# Successive edits to a three-helix minibinder against a heme-binding protein

The target was a heme-binding protein from Pseudomonadota, possibly one domain of a longer chain. The binder was a minibinder of 79 residues. Structures and outcomes alike were computed, so experiments might reveal binding effects other than those predicted here.

Target sequence: MTNKLKQFAIGVSTLSLWALSTPAFAQDFPTQKVLPLELSTQAAMAAIKKCHDDGFKVSVAIVDQSGLLKVQLKADGAGPHTLDSSRRKAYTANSLRDSTHKYAVLVTQKPELQSLTRLNENILLLGGGFPIKIGGEVVGGIGVGGAPGIEFDEVCASAALKVLKADDKFEKK

Starting design: SREEIWERIKAYGREVSDEMDGMSNAEAVKLLAEVIEELKVALKAAKKDKDLSDEERELEVEAIERKIDSVKQSKLEYQ

The starting design met the target mainly through helices 1 and 3. On helix 1, binder W6 packed on target E151, F152 and V155, K10 formed a salt bridge with D54, and S17 lay against F56 and P148. In the loop that follows, binder D21 paired with target K57. On helix 3, binder S70 and S74 hydrogen-bonded to the target backbone around A147, G149 and I150, while E77 reached S85 and K89. Y78, next to the end of the chain, packed on H81.

Each step below tested one or more edits on the incumbent, the best design so far, which at the outset was the starting design.

## 1. V16F/Y78F

The edits were V16F on helix 1 and Y78F near the end of helix 3. With both in place, the complex was predicted to form far less readily, and the incumbent stayed. V16 had packed on target P148 and Y78 on H81. The edited binder could not be placed with confidence, so no new contacts can be read. F78 lacks tyrosine's hydroxyl and F16 is bulkier than valine, but the pair does not show which change mattered.

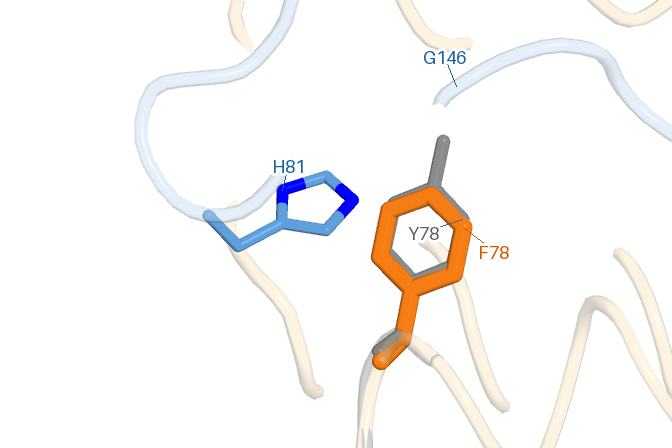
Y78F near target residues H81 and G146, with the old side chain in gray, the new one in orange and the target's residues in blue. Only one of the repeated predictions is pictured each time, with dashes for its possible hydrogen bonds; the discussion ignores those that don't recur across predictions.

## 2. E77D

The edit was E77D, on helix 3. Against the incumbent, it was predicted to be much weaker, and it was not kept. E77 had hydrogen-bonded to target S85 and the backbone of G146, formed a salt bridge with K89, and packed on S85, L126 and G145. D77 kept the bond to S85, the salt bridge and the packing on L126, but lost the rest. The likely reason is length: aspartate has the same charge on a shorter side chain.

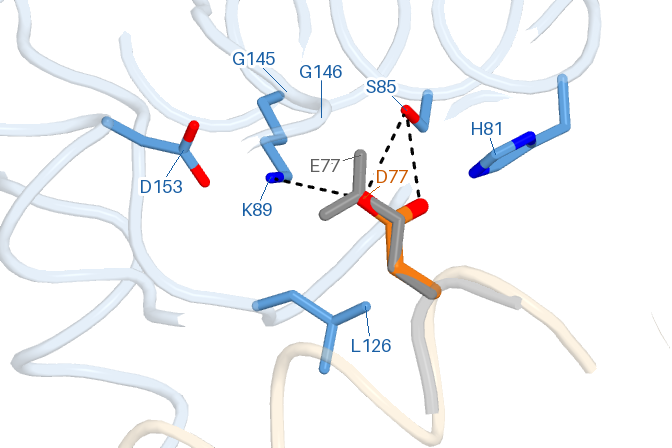
E77D with target residues S85, K89, L126, G145 and G146, among others.

## 3. D21N/E77K

The edits were D21N, in the loop after helix 1, and E77K, on helix 3. Compared with the incumbent, the pair was predicted to reduce affinity for the target greatly, so neither was carried forward. D21 had formed a salt bridge with target K57, and E77 one with K89. Asparagine is neutral and lysine positive, so both edits removed a negative charge facing a target lysine. That probably hurt, though the edited complex had no reliable pose and the two effects cannot be separated.

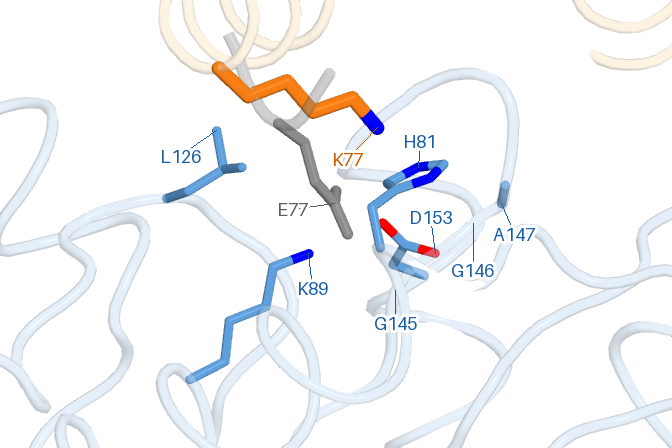
E77K with target residues K89, L126, G145 and G146, among others.

## 4. E77I/Y78R

The edits were E77I and Y78R, neighbours on helix 3. Binding with the pair was predicted to worsen greatly, and the incumbent was retained. Isoleucine cannot replace E77's salt bridge with target K89 or its hydrogen bond to S85. Arginine replaced an aromatic ring that had packed on H81. Loss of the negative charge at 77 is a plausible cause, but the model settled on no dependable pose, and the share of each edit is unknown.

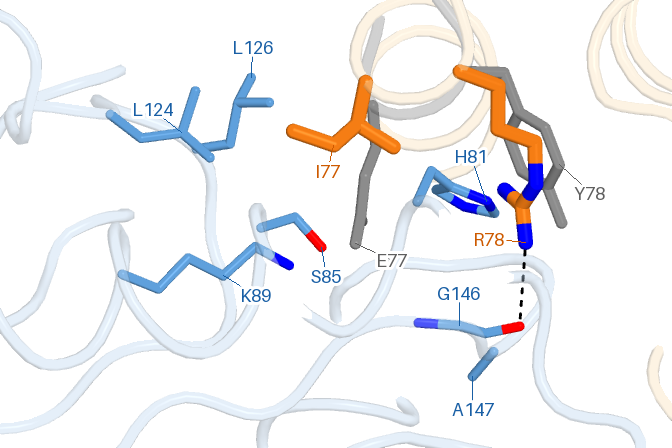
E77I and Y78R with target residues H81, S85, K89 and L126, among others.

## 5. S70V

The edit was S70V, in the middle of the helix 3 contact surface. With it, the complex was predicted to form far less readily, and the incumbent was unchanged. S70 had hydrogen-bonded to target E151 and to the backbone of I150. V70 packed on P148 instead, while V16 and S17 lost their packing on that same proline. Valine has no polar group in its side chain, so the lost hydrogen bonds probably outweighed the new packing.

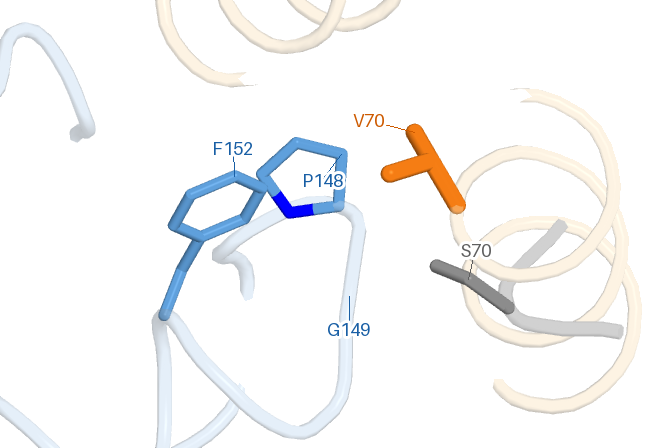
S70V with target residues P148, G149 and F152, the old binder laid onto the new pose.

## 6. G13M/L76I

The edits were G13M, on helix 1, and L76I, on helix 3. Against the incumbent, the pair was predicted to be stronger, and it became the new incumbent. G13 had made only slight contact with the target, whereas M13 packed on F56, P148 and F152. I76 kept the packing on L126 that L76 had made. Methionine's larger nonpolar side chain probably helped beside these nonpolar residues, but L76I was never tested apart from it.

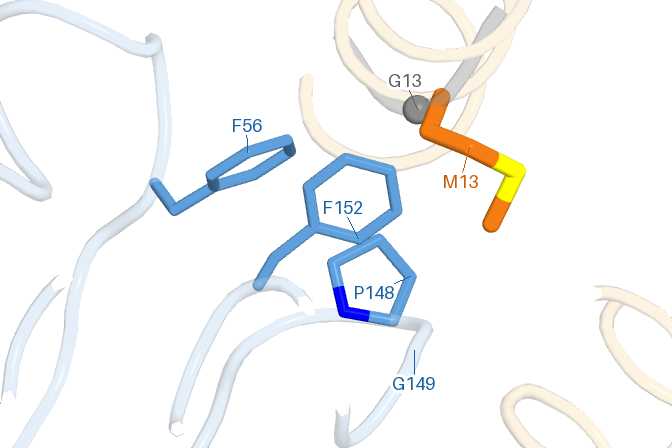
G13M with target residues F56, P148, G149 and F152.

## 7. W6Y

The edit was W6Y, near the start of helix 1. Compared with the incumbent, it was predicted to reduce affinity for the target, a plain loss rather than a severe one, and it was not adopted. W6 had packed on target E151, F152, V155 and K172; Y6 kept only F152. Elsewhere, binder R66 lost its salt bridge with E151. Tyrosine is also aromatic but smaller than tryptophan, which may explain the reduced coverage.

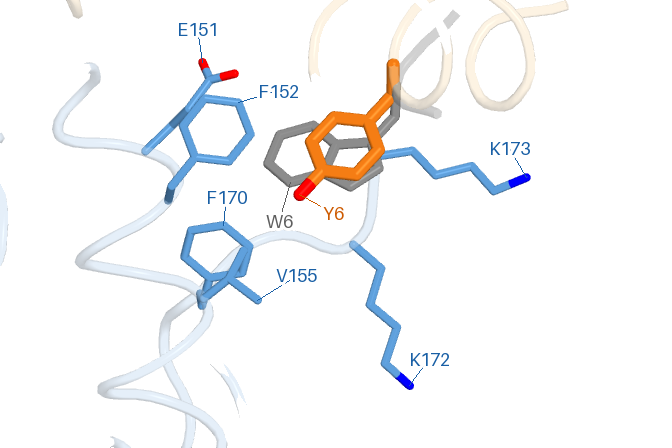
W6Y with target residues E151, F152, V155 and K172, among others.

## 8. W6Y/N25D

The edits were W6Y again, now joined by N25D on helix 2. Binding with the pair was predicted to worsen greatly, and the incumbent remained. Y6 again packed only on target F152. N25 had packed on H81, and D25 scarcely reached it. Since W6Y alone had been predicted to cost less, N25D appears to have added to the loss. Weaker packing on H81 may be part of this, though the contacts offer little more.

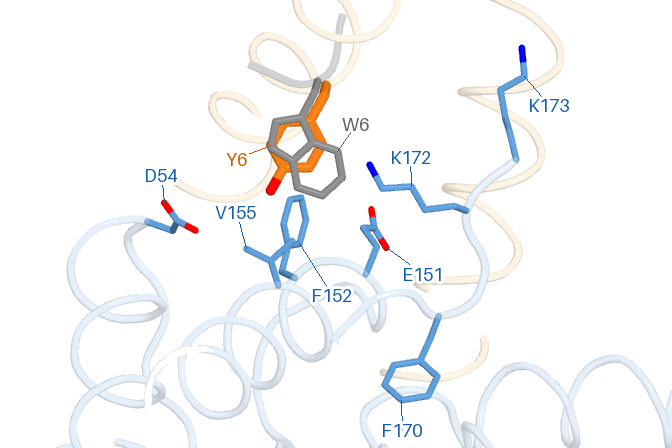
W6Y, from the pair with N25D, with target residues E151, F152, V155 and K172, among others.

## 9. S74Q

The edit was S74Q, on helix 3. With it, the complex was predicted to form far less readily, and the incumbent held its place. S74 had hydrogen-bonded to the backbone of target A147, G149 and I150 and packed on P148. Q74 kept only the packing. Glutamine is polar too, so polarity alone was evidently not enough; its greater size probably suited this spot poorly. New hydrogen bonds from K67 and S70 did not make up the difference.

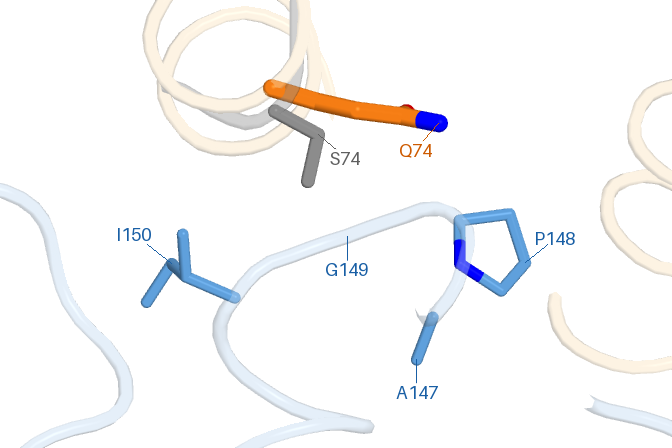
S74Q with target residues A147, P148, G149 and I150.

## 10. V16F/R66D

The edits were V16F, on helix 1, and R66D, on helix 3. Against the incumbent, the pair was predicted to be much weaker, and it was set aside. V16 had only grazed target P148, and F16 found no lasting contact. R66 had packed on E151 and K173 and formed a salt bridge with E151; D66 made no lasting contact either. Putting a negative charge near E151 was probably unfavourable, but the pair leaves V16F's part open.

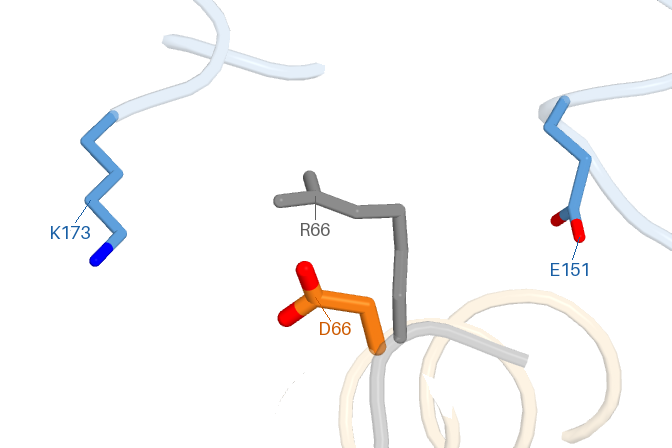
R66D with target residues E151 and K173.

## 11. E62D/E77S

The edits were E62D and E77S, both on helix 3. Compared with the incumbent, the pair was predicted to reduce affinity for the target greatly, and neither edit was kept. E62 had barely met target K173, and D62 did not hold even that. E77 had bonded to S85 and K89, whereas S77 only brushed H81 and L126. Serine is short and uncharged, so the lost salt bridge with K89 is the likelier cause, although the edits were not separated.

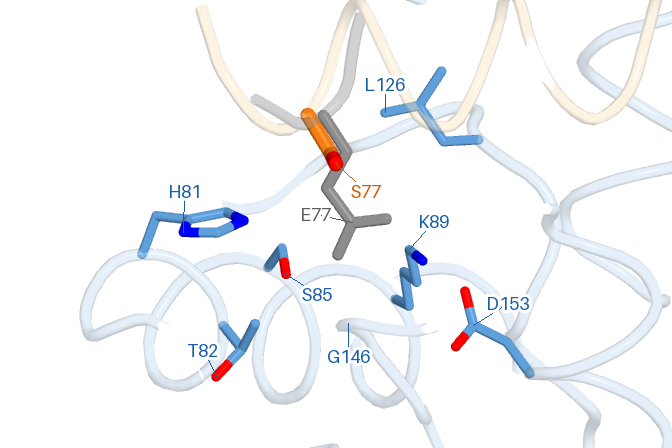
E77S with target residues H81, S85, K89 and L126, among others.

## 12. S70T

The edit was S70T, on helix 3. Binding with it was predicted to worsen greatly, and the incumbent stood. T70 packed on target G149, I150 and E151 and kept the hydrogen bond between its own backbone and that of I150. It lost the side-chain hydrogen bonds to the backbone of I150 and E151. Threonine still carries a hydroxyl, so its additional methyl group may have fitted badly here.

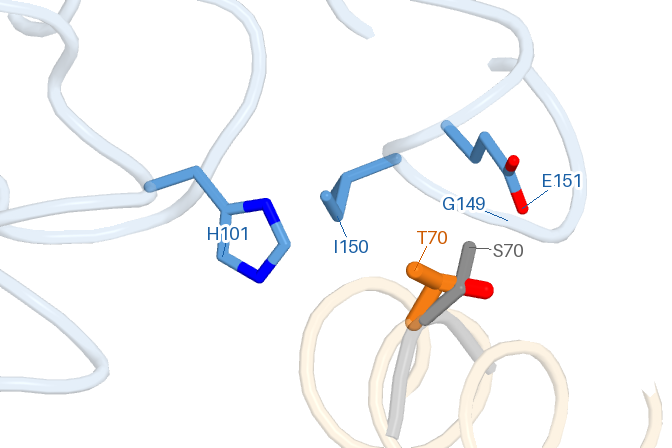
S70T with target residues H101, G149, I150 and E151.

## 13. S17T

The edit was S17T, on helix 1. With it, the complex was predicted to form far less readily, and the incumbent was not replaced. S17 had hydrogen-bonded to the backbone of target G55 and packed on F56 and P148; T17 kept only F56. As the hydroxyl was still present, threonine's added bulk is a possible reason. Binder L32 also lost its packing on P148.

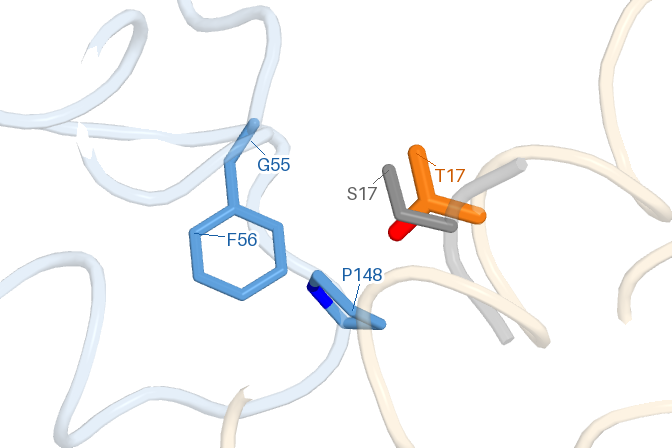
S17T with target residues G55, F56 and P148.

## 14. I9K/I64L

The edits were I9K, on helix 1, and I64L, on helix 3. Against the incumbent, the pair was predicted to be stronger, and both edits were carried forward. I9 had barely met target F152. K9 formed a salt bridge with E151 and a hydrogen bond to the backbone of K173. Residue 64 made no lasting target contact before or after. Lysine's positive charge suits E151, which probably helped, but I64L was not tested alone.

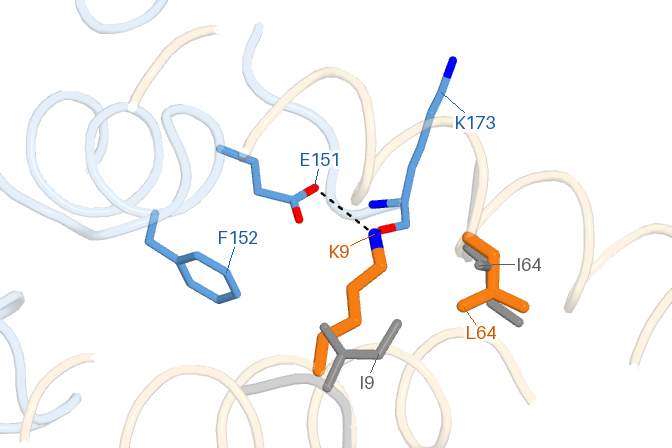
I9K and I64L with target residues E151, F152 and K173.

## 15. D21W/S74I

The edits were D21W, in the loop, and S74I, on helix 3. Compared with the incumbent, the pair was predicted to reduce affinity for the target greatly, and the incumbent was left as it was. W21 packed on target K57 and G77 but gave up the salt bridge with K57. I74 packed on P148, G149 and I150 but lost the hydrogen bond to the backbone of A147. Both edits exchanged polar contacts for nonpolar packing, probably a poor trade, with the shares unresolved.

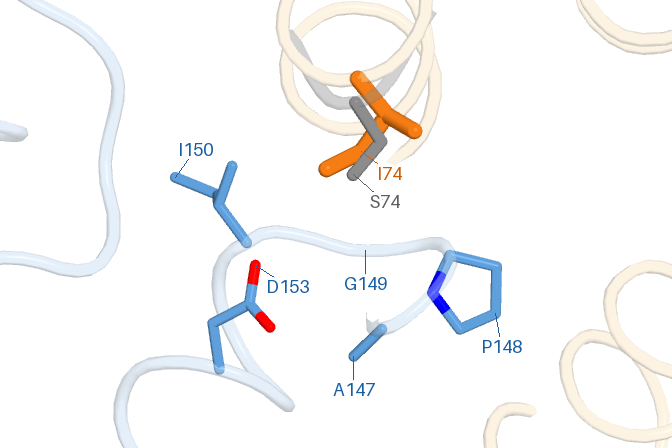
S74I with target residues A147, P148, G149 and I150, among others.

## 16. S70A/Q73N

The edits were S70A and Q73N, both on helix 3. Binding with the pair was predicted to worsen greatly, and neither was retained. A70 only skimmed target G149, without the hydrogen bonds of S70. N73 kept its packing on I150 but lost L126 and the hydrogen bond to the backbone of G127. Alanine has no hydroxyl and asparagine is shorter than glutamine, so both changes may have contributed.

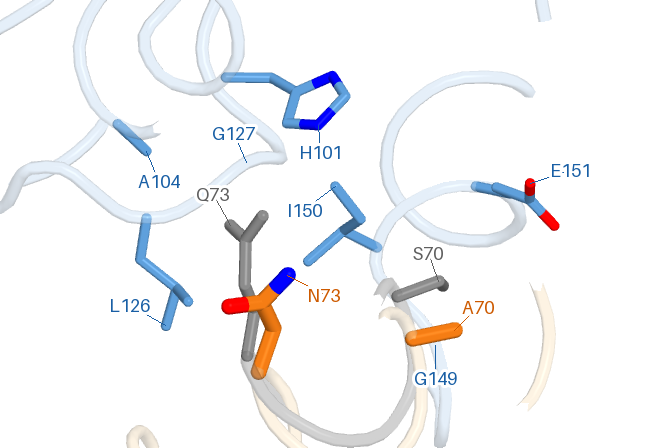
S70A and Q73N with target residues L126, G127, G149, I150 and E151, among others.

## 17. K67L

The edit was K67L, on helix 3. With it, the complex was predicted to form more readily, and it became the incumbent. K67 had by then only grazed target E151, whereas L67 packed on F152. A nonpolar side chain beside a phenylalanine is a plausible gain, and little was given up at this position. Binder Q73 also gained a hydrogen bond to H101, while L32 lost its packing on P148.

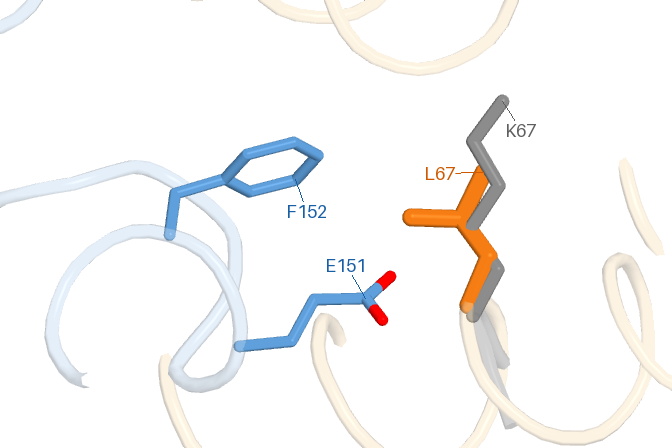
K67L with target residues E151 and F152.

## 18. R66Q/S70D

The edits were R66Q and S70D, both on helix 3. Against the incumbent, the pair was predicted to be much weaker, and it was rejected. Q66 lightly touched target E151, no longer reaching K172 or K173. D70 packed on G149, I150 and E151 but lost S70's hydrogen bonds and put like charges close together at E151. That repulsion is a likely contributor, though R66Q was not isolated.

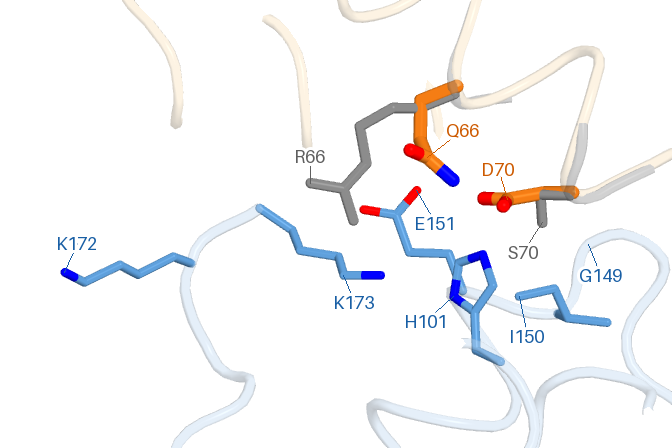
R66Q and S70D with target residues G149, I150, E151, K172 and K173, among others.

## The final design

The overall best was the incumbent from step 17, carrying G13M, L76I, I9K, I64L and K67L. It was predicted to bind far better than the starting design, with a confidently modelled interface.

Final design: SREEIWERKKAYMREVSDEMDGMSNAEAVKLLAEVIEELKVALKAAKKDKDLSDEERELEVEALERLIDSVKQSKIEYQ

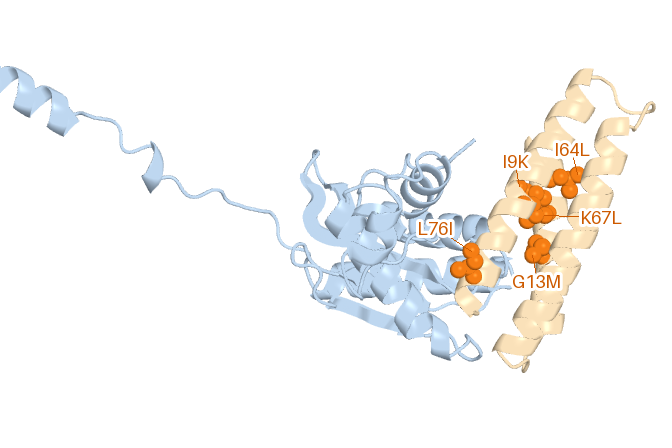
The whole final complex, with the target in pale blue, the binder in pale orange and the side chains that differ from the start as orange spheres.

## What this target wants from a binder

The predictions favor nonpolar side chains facing target F56, P148 and F152. Leucine at binder position 67 is the clearest case, having been tested alone; methionine at 13 fits the same pattern but arrived with L76I. Tryptophan at 6 is favored over tyrosine.

Near target E151, the predictions favor a positive charge at position 9, with the reservation that I9K came with I64L. They disfavor designs that placed aspartate at 66 or 70, though each was tested in a pair.

Serine is favored at 17, 70 and 74. Threonine at 17, valine or threonine at 70 and glutamine at 74 each did much worse alone, and the paired edits at 70 and 74 agree. A small hydroxyl side chain seems to suit these positions, and packing gained there did not compensate for hydrogen bonds lost.

At 77, glutamate is favored for both charge and length: aspartate alone failed by a wide margin in the predictions, as did the pairs containing lysine, isoleucine or serine. Keeping D21 opposite target K57, Q73 near L126 and G127, and Y78 against H81 is the cautious choice, but edits there were only tested in company, so their separate worth remains open.